Side-chain substitutions in a minibinder against a GFA family protein

The binder covered a surface of a GFA family protein from Pseudomonadota where strands presented phenylalanine, leucine and cysteine side chains, and the adjoining loops supplied a methionine and several polar and charged groups. All structures and binding outcomes described here came from computed predictions of the interface, with no experiment behind them.

Target sequence: MPHTHHGACQCGTVRFEISGAFDCFFLCHCARCRKDTGSAHAANLFSTTATITWASGQDNITTYKVPNTRHEKSFCRTCGSAVPGLQMDGALLVVPAGSLDSAIDIRPNAHICCADRAGWDSNLQDVPSMDGLPG

Starting binder, 84 residues: NMDRPVTEAEAKELYRKALELIELTKKRIEKAKDGKKKAKLIRDYKELKFLYIVFLIHYDLNENGSYRTLLEIVQEMQRIVRSQ

Computed backbone of the complex, before any changes:
């Protein structure tokens, strides 16, 4: 039986369901992905066969295409949360891992584009972990 | 010079070839009657889809070295299909 995954933007306006399997899960450190997220990397799930159903708010999605590239970012225009997008004329479903409310069965296949990694992102495993807020 | 961005024409040709190899493997799975051959074809298909997504990511970013990387990906996909 195929599994479904549910997700939404932070404000709840955009809600969606993914039906099918993810083919890969990558943590991408390129400069564009760092700009997209304001963080060390994007975390995206990819599928060539899964389908997306927009339960609500599809018309509230803005897609920004970086000029002179194929790079796109889709987000809720109200709250800014990253949401899934279809790339390559619908051939590739790209799902921000953090946009899913459902558990994700797979782990990242790799960190990619590490040559572009931010300097502060190196050796994160050496940074102390705390179960809660500092202090 | 292989350490350059891919041109639109090159990308379209490589993209077309990548899709062709995936589709051929899918058809071979549908027609396979031998269980061991079918299992290998299914493993190949999964590997080809993985390489295709890596292809698309490199195509999307299109940095220096992308032409070499896209070409090498398609060559690996060709090797997989030829070994079927």

In the starting model, the binder's second helix supplied most of the interface. Its Phe50, Ile53, Val54 and Ile57 covered the hydrophobic patch around target Phe26 and Phe46, while its Lys49 formed a salt bridge with target Asp23. Farther along, the helix met the target loops bearing Arg32, Arg70 and Met88. The binder's first helix reached the last two of these through Glu8 and Tyr15. This design served as the initial lead.

The first candidate combined Y59N and L61N near the end of the second helix, and predicted affinity stayed about the same. Binder Tyr59 had hydrogen-bonded to target Arg70 and rested against Arg70 and Met88, whereas Asn59 only grazed the arginine. Binder Asn61 gave up the leucine's contact with target Cys30 and hydrogen-bonded to target Arg32, as the leucine's backbone had done. Either both substitutions mattered little or their effects offset each other. The starting design remained the current lead.

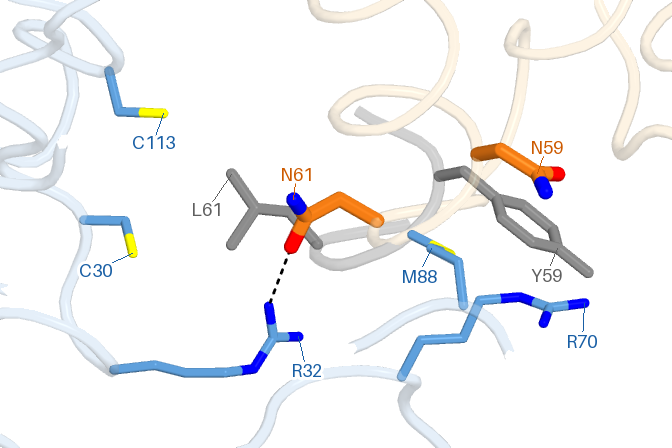
Y59N and L61N are shown near target Cys30, Arg32, Arg70 and Met88, with old side chains in gray, new ones in orange and target residues in blue. Here and below, any dashes link polar atoms that lie close in one sampled model; the text counts only contacts that most of the models share.

With D60I, also in the second helix, predicted affinity increased. The aspartate had hydrogen-bonded to the side chain and backbone of target His71. Isoleucine gave up those bonds, stayed against target Arg70 and reached target Gln87 and Met88, while binder Ile57 lost its contact with target Ile112. Removing water from a carboxylate is costly, so a nonpolar side chain may have suited this site better despite the lost bonds. D60I was carried forward.

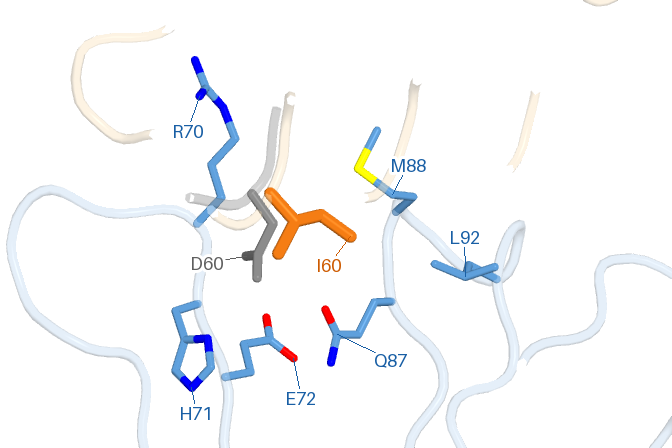
D60I is shown with target Arg70, His71, Gln87 and Met88.

L56S, one helical turn earlier, produced a large increase in predicted affinity. Leucine had touched target Met88 and Leu92, and serine kept only the methionine. The binder's first helix gained contacts, with its Tyr15 meeting target Met88 and hydrogen-bonding to target Asp89, and its Leu19 reaching target Ala91. Binder Val54 lost target Phe26, and the backbone of binder Leu61 lost its bond to target Arg32. The smaller side chain plausibly let the Met88 loop settle against both helices. L56S joined D60I in the current lead.

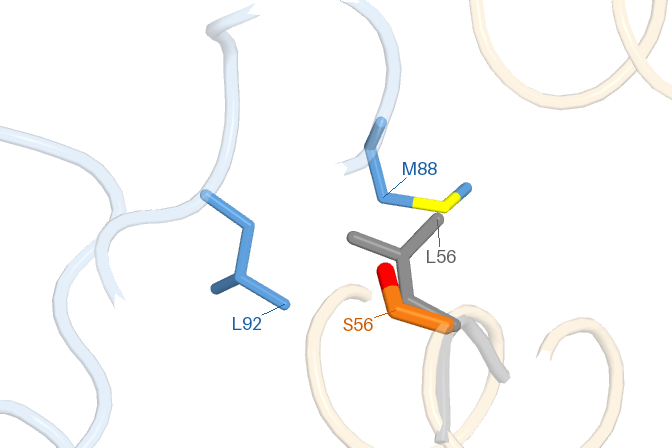
L56S is shown beside target Met88 and Leu92.

The next candidate paired K12A in the first helix with I53M in the second. Predicted affinity decreased sharply, and the binder could no longer be placed reliably on the target. Binder Lys12 had only brushed target Asp89, while binder Ile53 had sat among target Asp23, Cys24, Phe46 and Thr48. That central location made the longer methionine the likelier cause, but neither substitution was tested alone. Both were dropped.

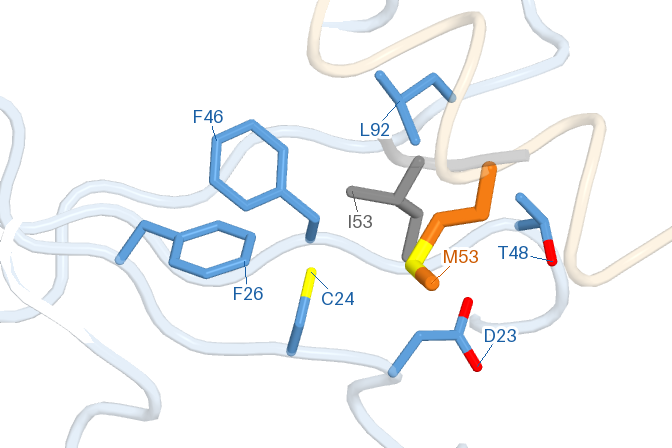
I53M is shown among target Asp23, Cys24, Phe26, Phe46, Thr48 and Leu92.

I57L in the second helix and G65V in the following loop together increased predicted affinity. Binder Leu57 stayed on target Phe26 and Phe46 but lacked the contact with target Ile112 that isoleucine showed in the current lead. Binder Val65 lightly touched target Arg70, where glycine had made no consistent contact. That arginine lost its salt bridge with binder Glu8, its packing with binder Ile60 and its backbone hydrogen bond with binder Glu63. These changes, mostly losses, did not explain the gain, and neither substitution could be credited alone. Both were kept.

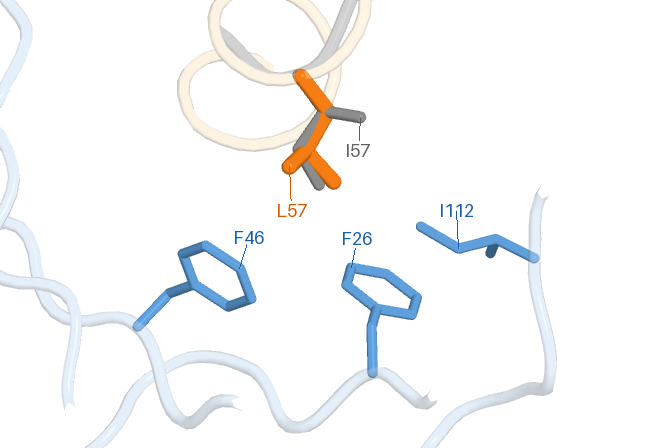
I57L is shown with target Phe26, Phe46 and Ile112.

Y45W, earlier in the second helix, left predicted affinity essentially unchanged. Tyrosine and tryptophan each made only glancing contact with target Thr49, so the larger ring apparently found nothing more to cover at this edge of the interface. The current lead kept Tyr45.

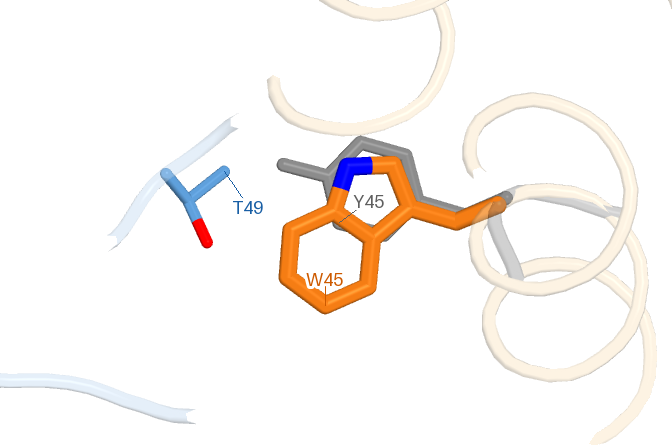
Y45W is shown next to target Thr49.

Predicted affinity held steady with V54I in the second helix. Valine had no consistent target contact in the current lead, and isoleucine, larger by one carbon, reached target Phe26. Binder Phe50 and Leu57 already lay against that ring, which may be why further contact added little. The substitution was not retained.

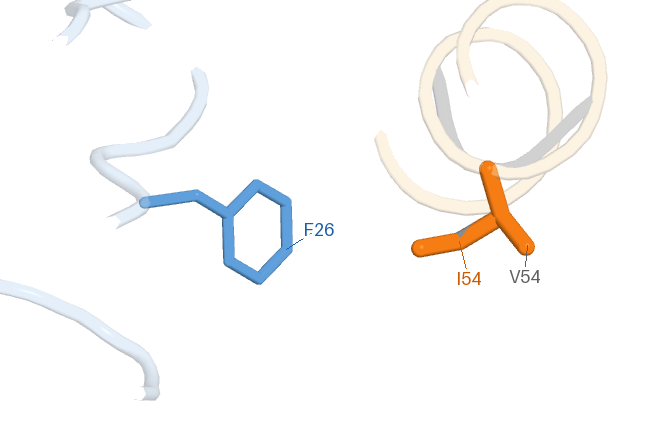
V54I is shown beside target Phe26.

S56R brought a large decrease in predicted affinity. Arginine kept the serine's contact with target Met88, hydrogen-bonded to that residue's backbone and reached target Leu92. Around it, however, binder Tyr15 lost target Met88, and binder Leu19 and Tyr52 both lost target Ala91. Leucine and arginine had now each reached Leu92 from this second-helix position and fared far worse than serine. This suggested that bulk here held the target loop away from the rest of the binder, at a cost greater than any local gain. Ser56 stayed.

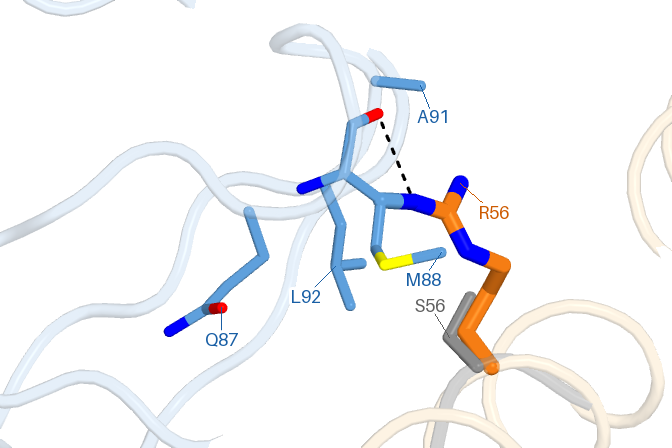
S56R is shown with target Gln87, Met88, Ala91 and Leu92.

For I53T in the second helix, predicted affinity was about level with the current lead. Threonine preserved the contacts with target Cys24 and Phe46, gave up target Asp23 and Thr48, and picked up target Phe26. Like isoleucine, and unlike methionine, threonine branches at its beta carbon, so a compact shape may have mattered more here than a wholly nonpolar side chain. Binder Ile53 was retained.

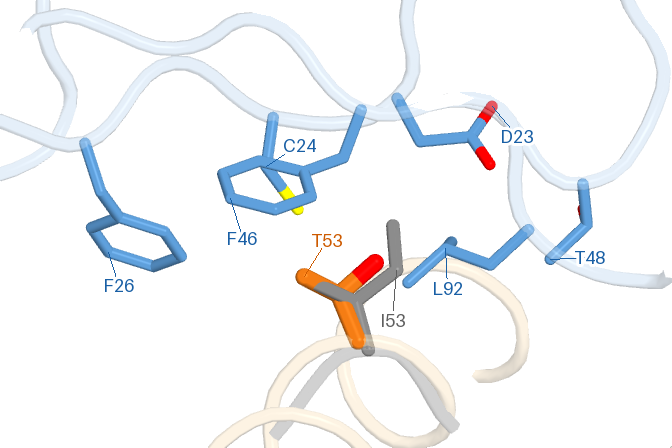
I53T is shown among target Asp23, Cys24, Phe26, Phe46 and Thr48.

K49R, a turn earlier on the same helix, made no appreciable difference to predicted affinity. Arginine maintained the lysine's packing and salt bridge with target Asp23 and extended to target Thr49. Elsewhere, binder Tyr15 gained packing against target Asp89, and binder Tyr59 lost a hydrogen bond to target Arg70. Either positive side chain seemed an adequate partner for the aspartate, and the lysine stayed.

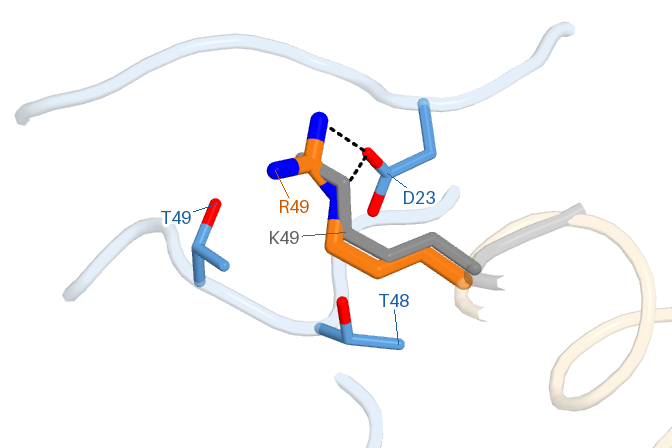
K49R is shown with target Asp23, Thr48 and Thr49.

In the loop after the second helix, E63N left predicted affinity about where it was. Glutamate had formed a salt bridge with target Arg32. Asparagine instead hydrogen-bonded to the backbone of target Asn68 and lay against target Thr69, while binder Tyr59 lost a hydrogen bond to target Arg70. One polar arrangement appeared to replace another of similar worth, and the current lead was unchanged.

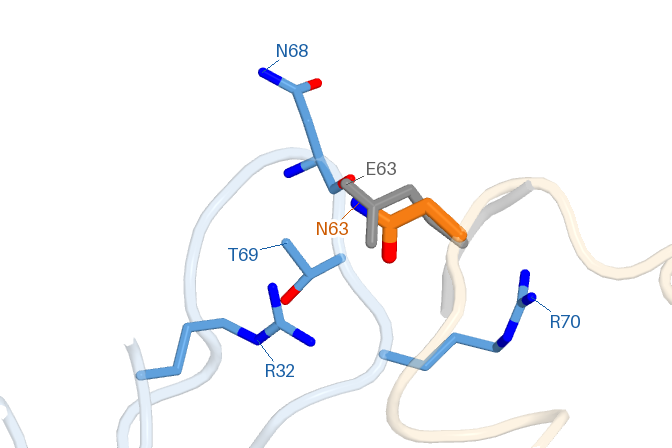
E63N is shown near target Arg32, Asn68, Thr69 and Arg70.

A candidate combining Y15L in the first helix with K49R in the second showed no clear shift in predicted affinity. Binder Leu15 remained against target Met88 but could not make the tyrosine's hydrogen bond to target Asp89. Binder Arg49 again paired with target Asp23 and reached target Thr49. Since K49R alone had been neutral, the bond to Asp89 was probably dispensable. Neither substitution was adopted.

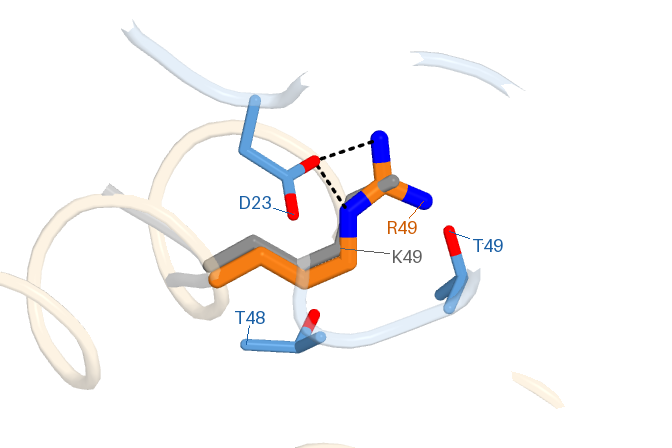
K49R is shown beside target Asp23, Thr48 and Thr49.

With F50L in the second helix, predicted affinity remained comparable. Phenylalanine had spanned target Cys24 and Phe26, and leucine reached only the cysteine. An aromatic ring did not seem necessary here, perhaps because binder Leu57 still covered target Phe26. The current lead kept Phe50.

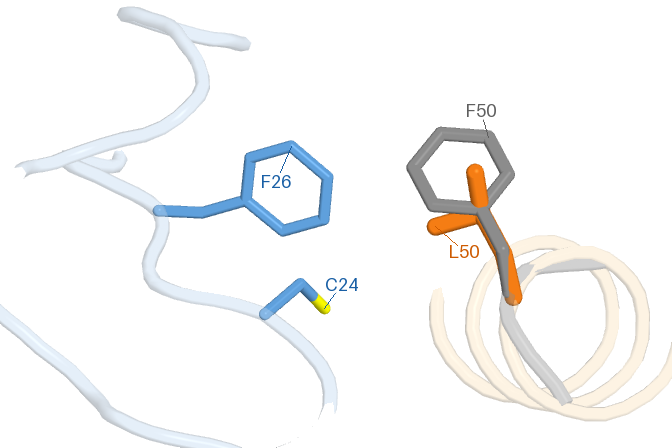
F50L is shown with target Cys24 and Phe26.

Y59Q in the second helix, together with E63D in the loop, decreased predicted affinity. Binder Tyr59 had hydrogen-bonded to target Arg70 through both backbone and side chain and had lain against Arg70 and Met88, which glutamine merely skimmed. Binder Asp63 preserved the salt bridge with target Arg32 and added target Thr69, and binder Leu61 gained target Cys28. Along the target's Met88 loop, Asp89 lost its bond with binder Tyr15, Ala91 lost binder Leu19, and Met88 lost binder Phe55. Removing the ring may have loosened this region, although the substitutions were not separated and Y59N had been tolerated in an earlier pairing. The candidate was set aside.

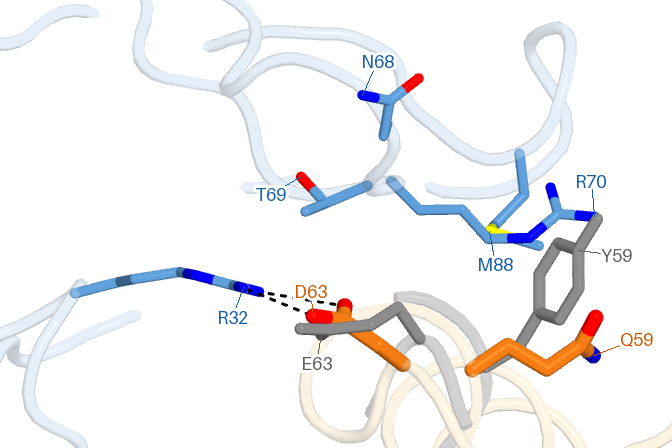
Y59Q and E63D are shown with target Arg32, Thr69, Arg70 and Met88.

Y15A, in the first helix, increased predicted affinity. Tyrosine had rested on target Met88 and hydrogen-bonded to target Asp89, whereas alanine scarcely reached the methionine. The contacts alone did not account for the improvement. One possibility, consistent with the neutral result for the candidate containing Leu15, was that only a much smaller side chain gave the target loop useful room. Y15A entered the current lead.

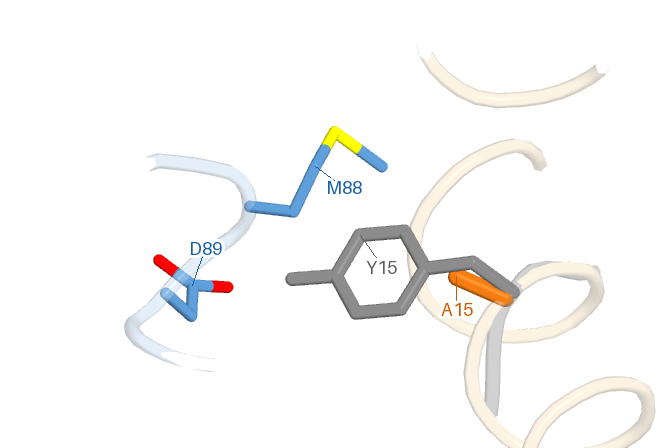
Y15A is shown beside target Met88 and Asp89.

Predicted affinity was little altered by Y52F in the second helix. Phenylalanine retained the tyrosine's contacts with target Thr48 and Ala91 and also touched target Met88. The ring therefore seemed to do the packing, with little contribution from the hydroxyl. Binder Tyr52 stayed.

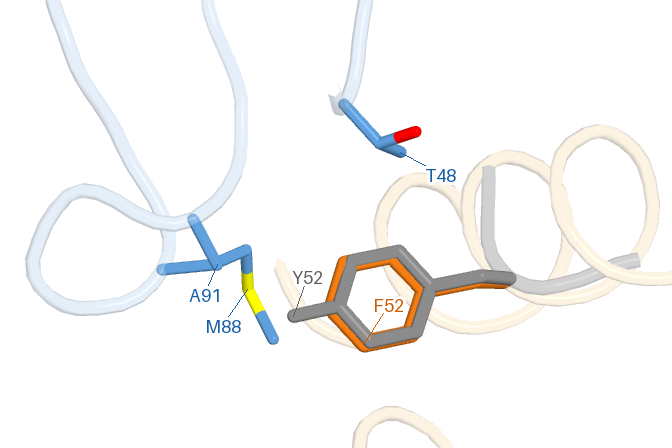
Y52F is shown with target Thr48, Met88 and Ala91.

F50W gave about the same predicted affinity as the current lead. Tryptophan covered target Cys24 and Phe26, as phenylalanine had, and extended to target Asn109. Taken with F50L, this suggested that the position accepted hydrophobic side chains of several sizes without rewarding extra reach. The substitution was not kept.

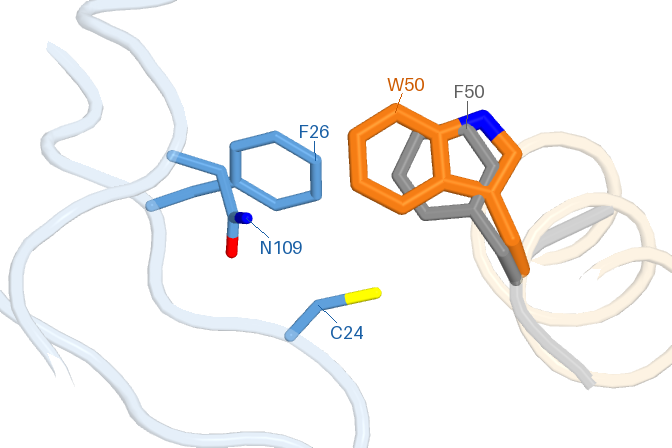
F50W is shown near target Cys24, Phe26 and Asn109.

F55L, also in the second helix, had no evident effect on predicted affinity. Phenylalanine had leaned on target Met88, and leucine made only marginal contact with it. Binder Ser56, Tyr59 and Ile60 also bordered that methionine and may have made the ring redundant. The current lead kept Phe55.

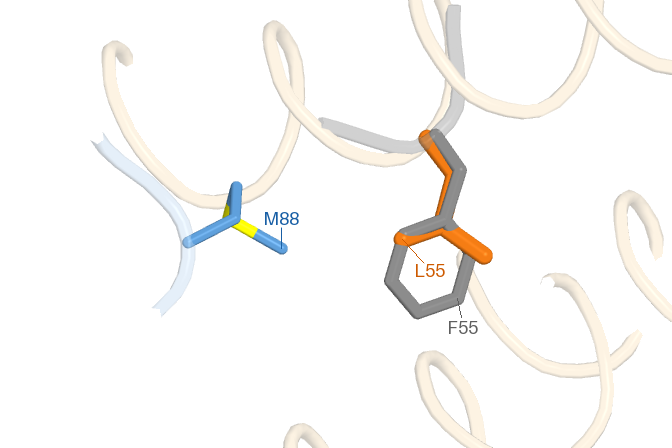
F55L is shown next to target Met88.

The best design overall was the candidate carrying Y15A, L56S, I57L, D60I and G65V. Its predicted affinity was far above that of the starting design, and its interface was modelled with confidence.

Final binder sequence: NMDRPVTEAEAKELARKALELIELTKKRIEKAKDGKKKAKLIRDYKELKFLYIVFSLHYILNENVSYRTLLEIVQEMQRIVRSQ

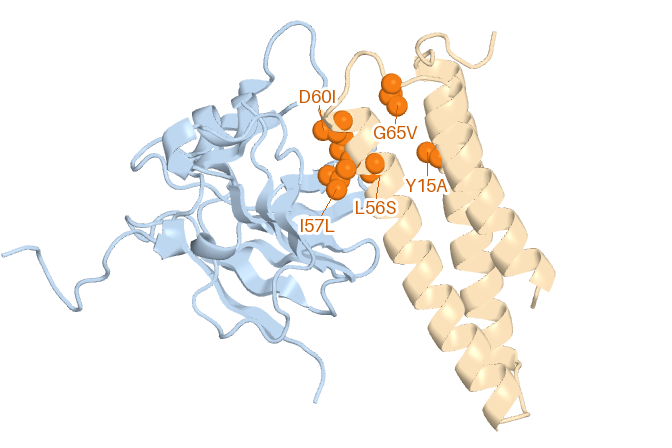
The whole final complex is shown with the target in pale blue, the binder in pale orange and the side chains that differ from the start as orange spheres.

Against this target, the predictions favored a helix that laid hydrophobic side chains across the strands. Binder positions 50, 53 and 57 covered target Cys24, Phe26 and Phe46. Position 50 accepted leucine, phenylalanine or tryptophan, and position 53 accepted the beta-branched isoleucine or threonine. Leucine at 57 was favored in combination with valine at 65. At the margins, lysine or arginine at binder position 49 complemented target Asp23, an aromatic ring at 52 spanned target Thr48 and Ala91, and either glutamate or asparagine at 63 found polar partners in the target loops.

The clearest predicted preferences lay around target Met88. There the binder did best with a small serine at 56, a small alanine at 15, and a nonpolar isoleucine in place of aspartate at 60. Tyrosine at binder position 59, lying against target Arg70 and Met88, appeared worth keeping, though the evidence came only from paired substitutions. The predictions argued most directly against bulky side chains at 56, and also against the combinations of K12A with I53M and Y59Q with E63D. Larger side chains at binder positions 45, 50 and 54 brought no benefit, so leaving room for the target's Met88 loop seemed to count for more than adding contacts elsewhere.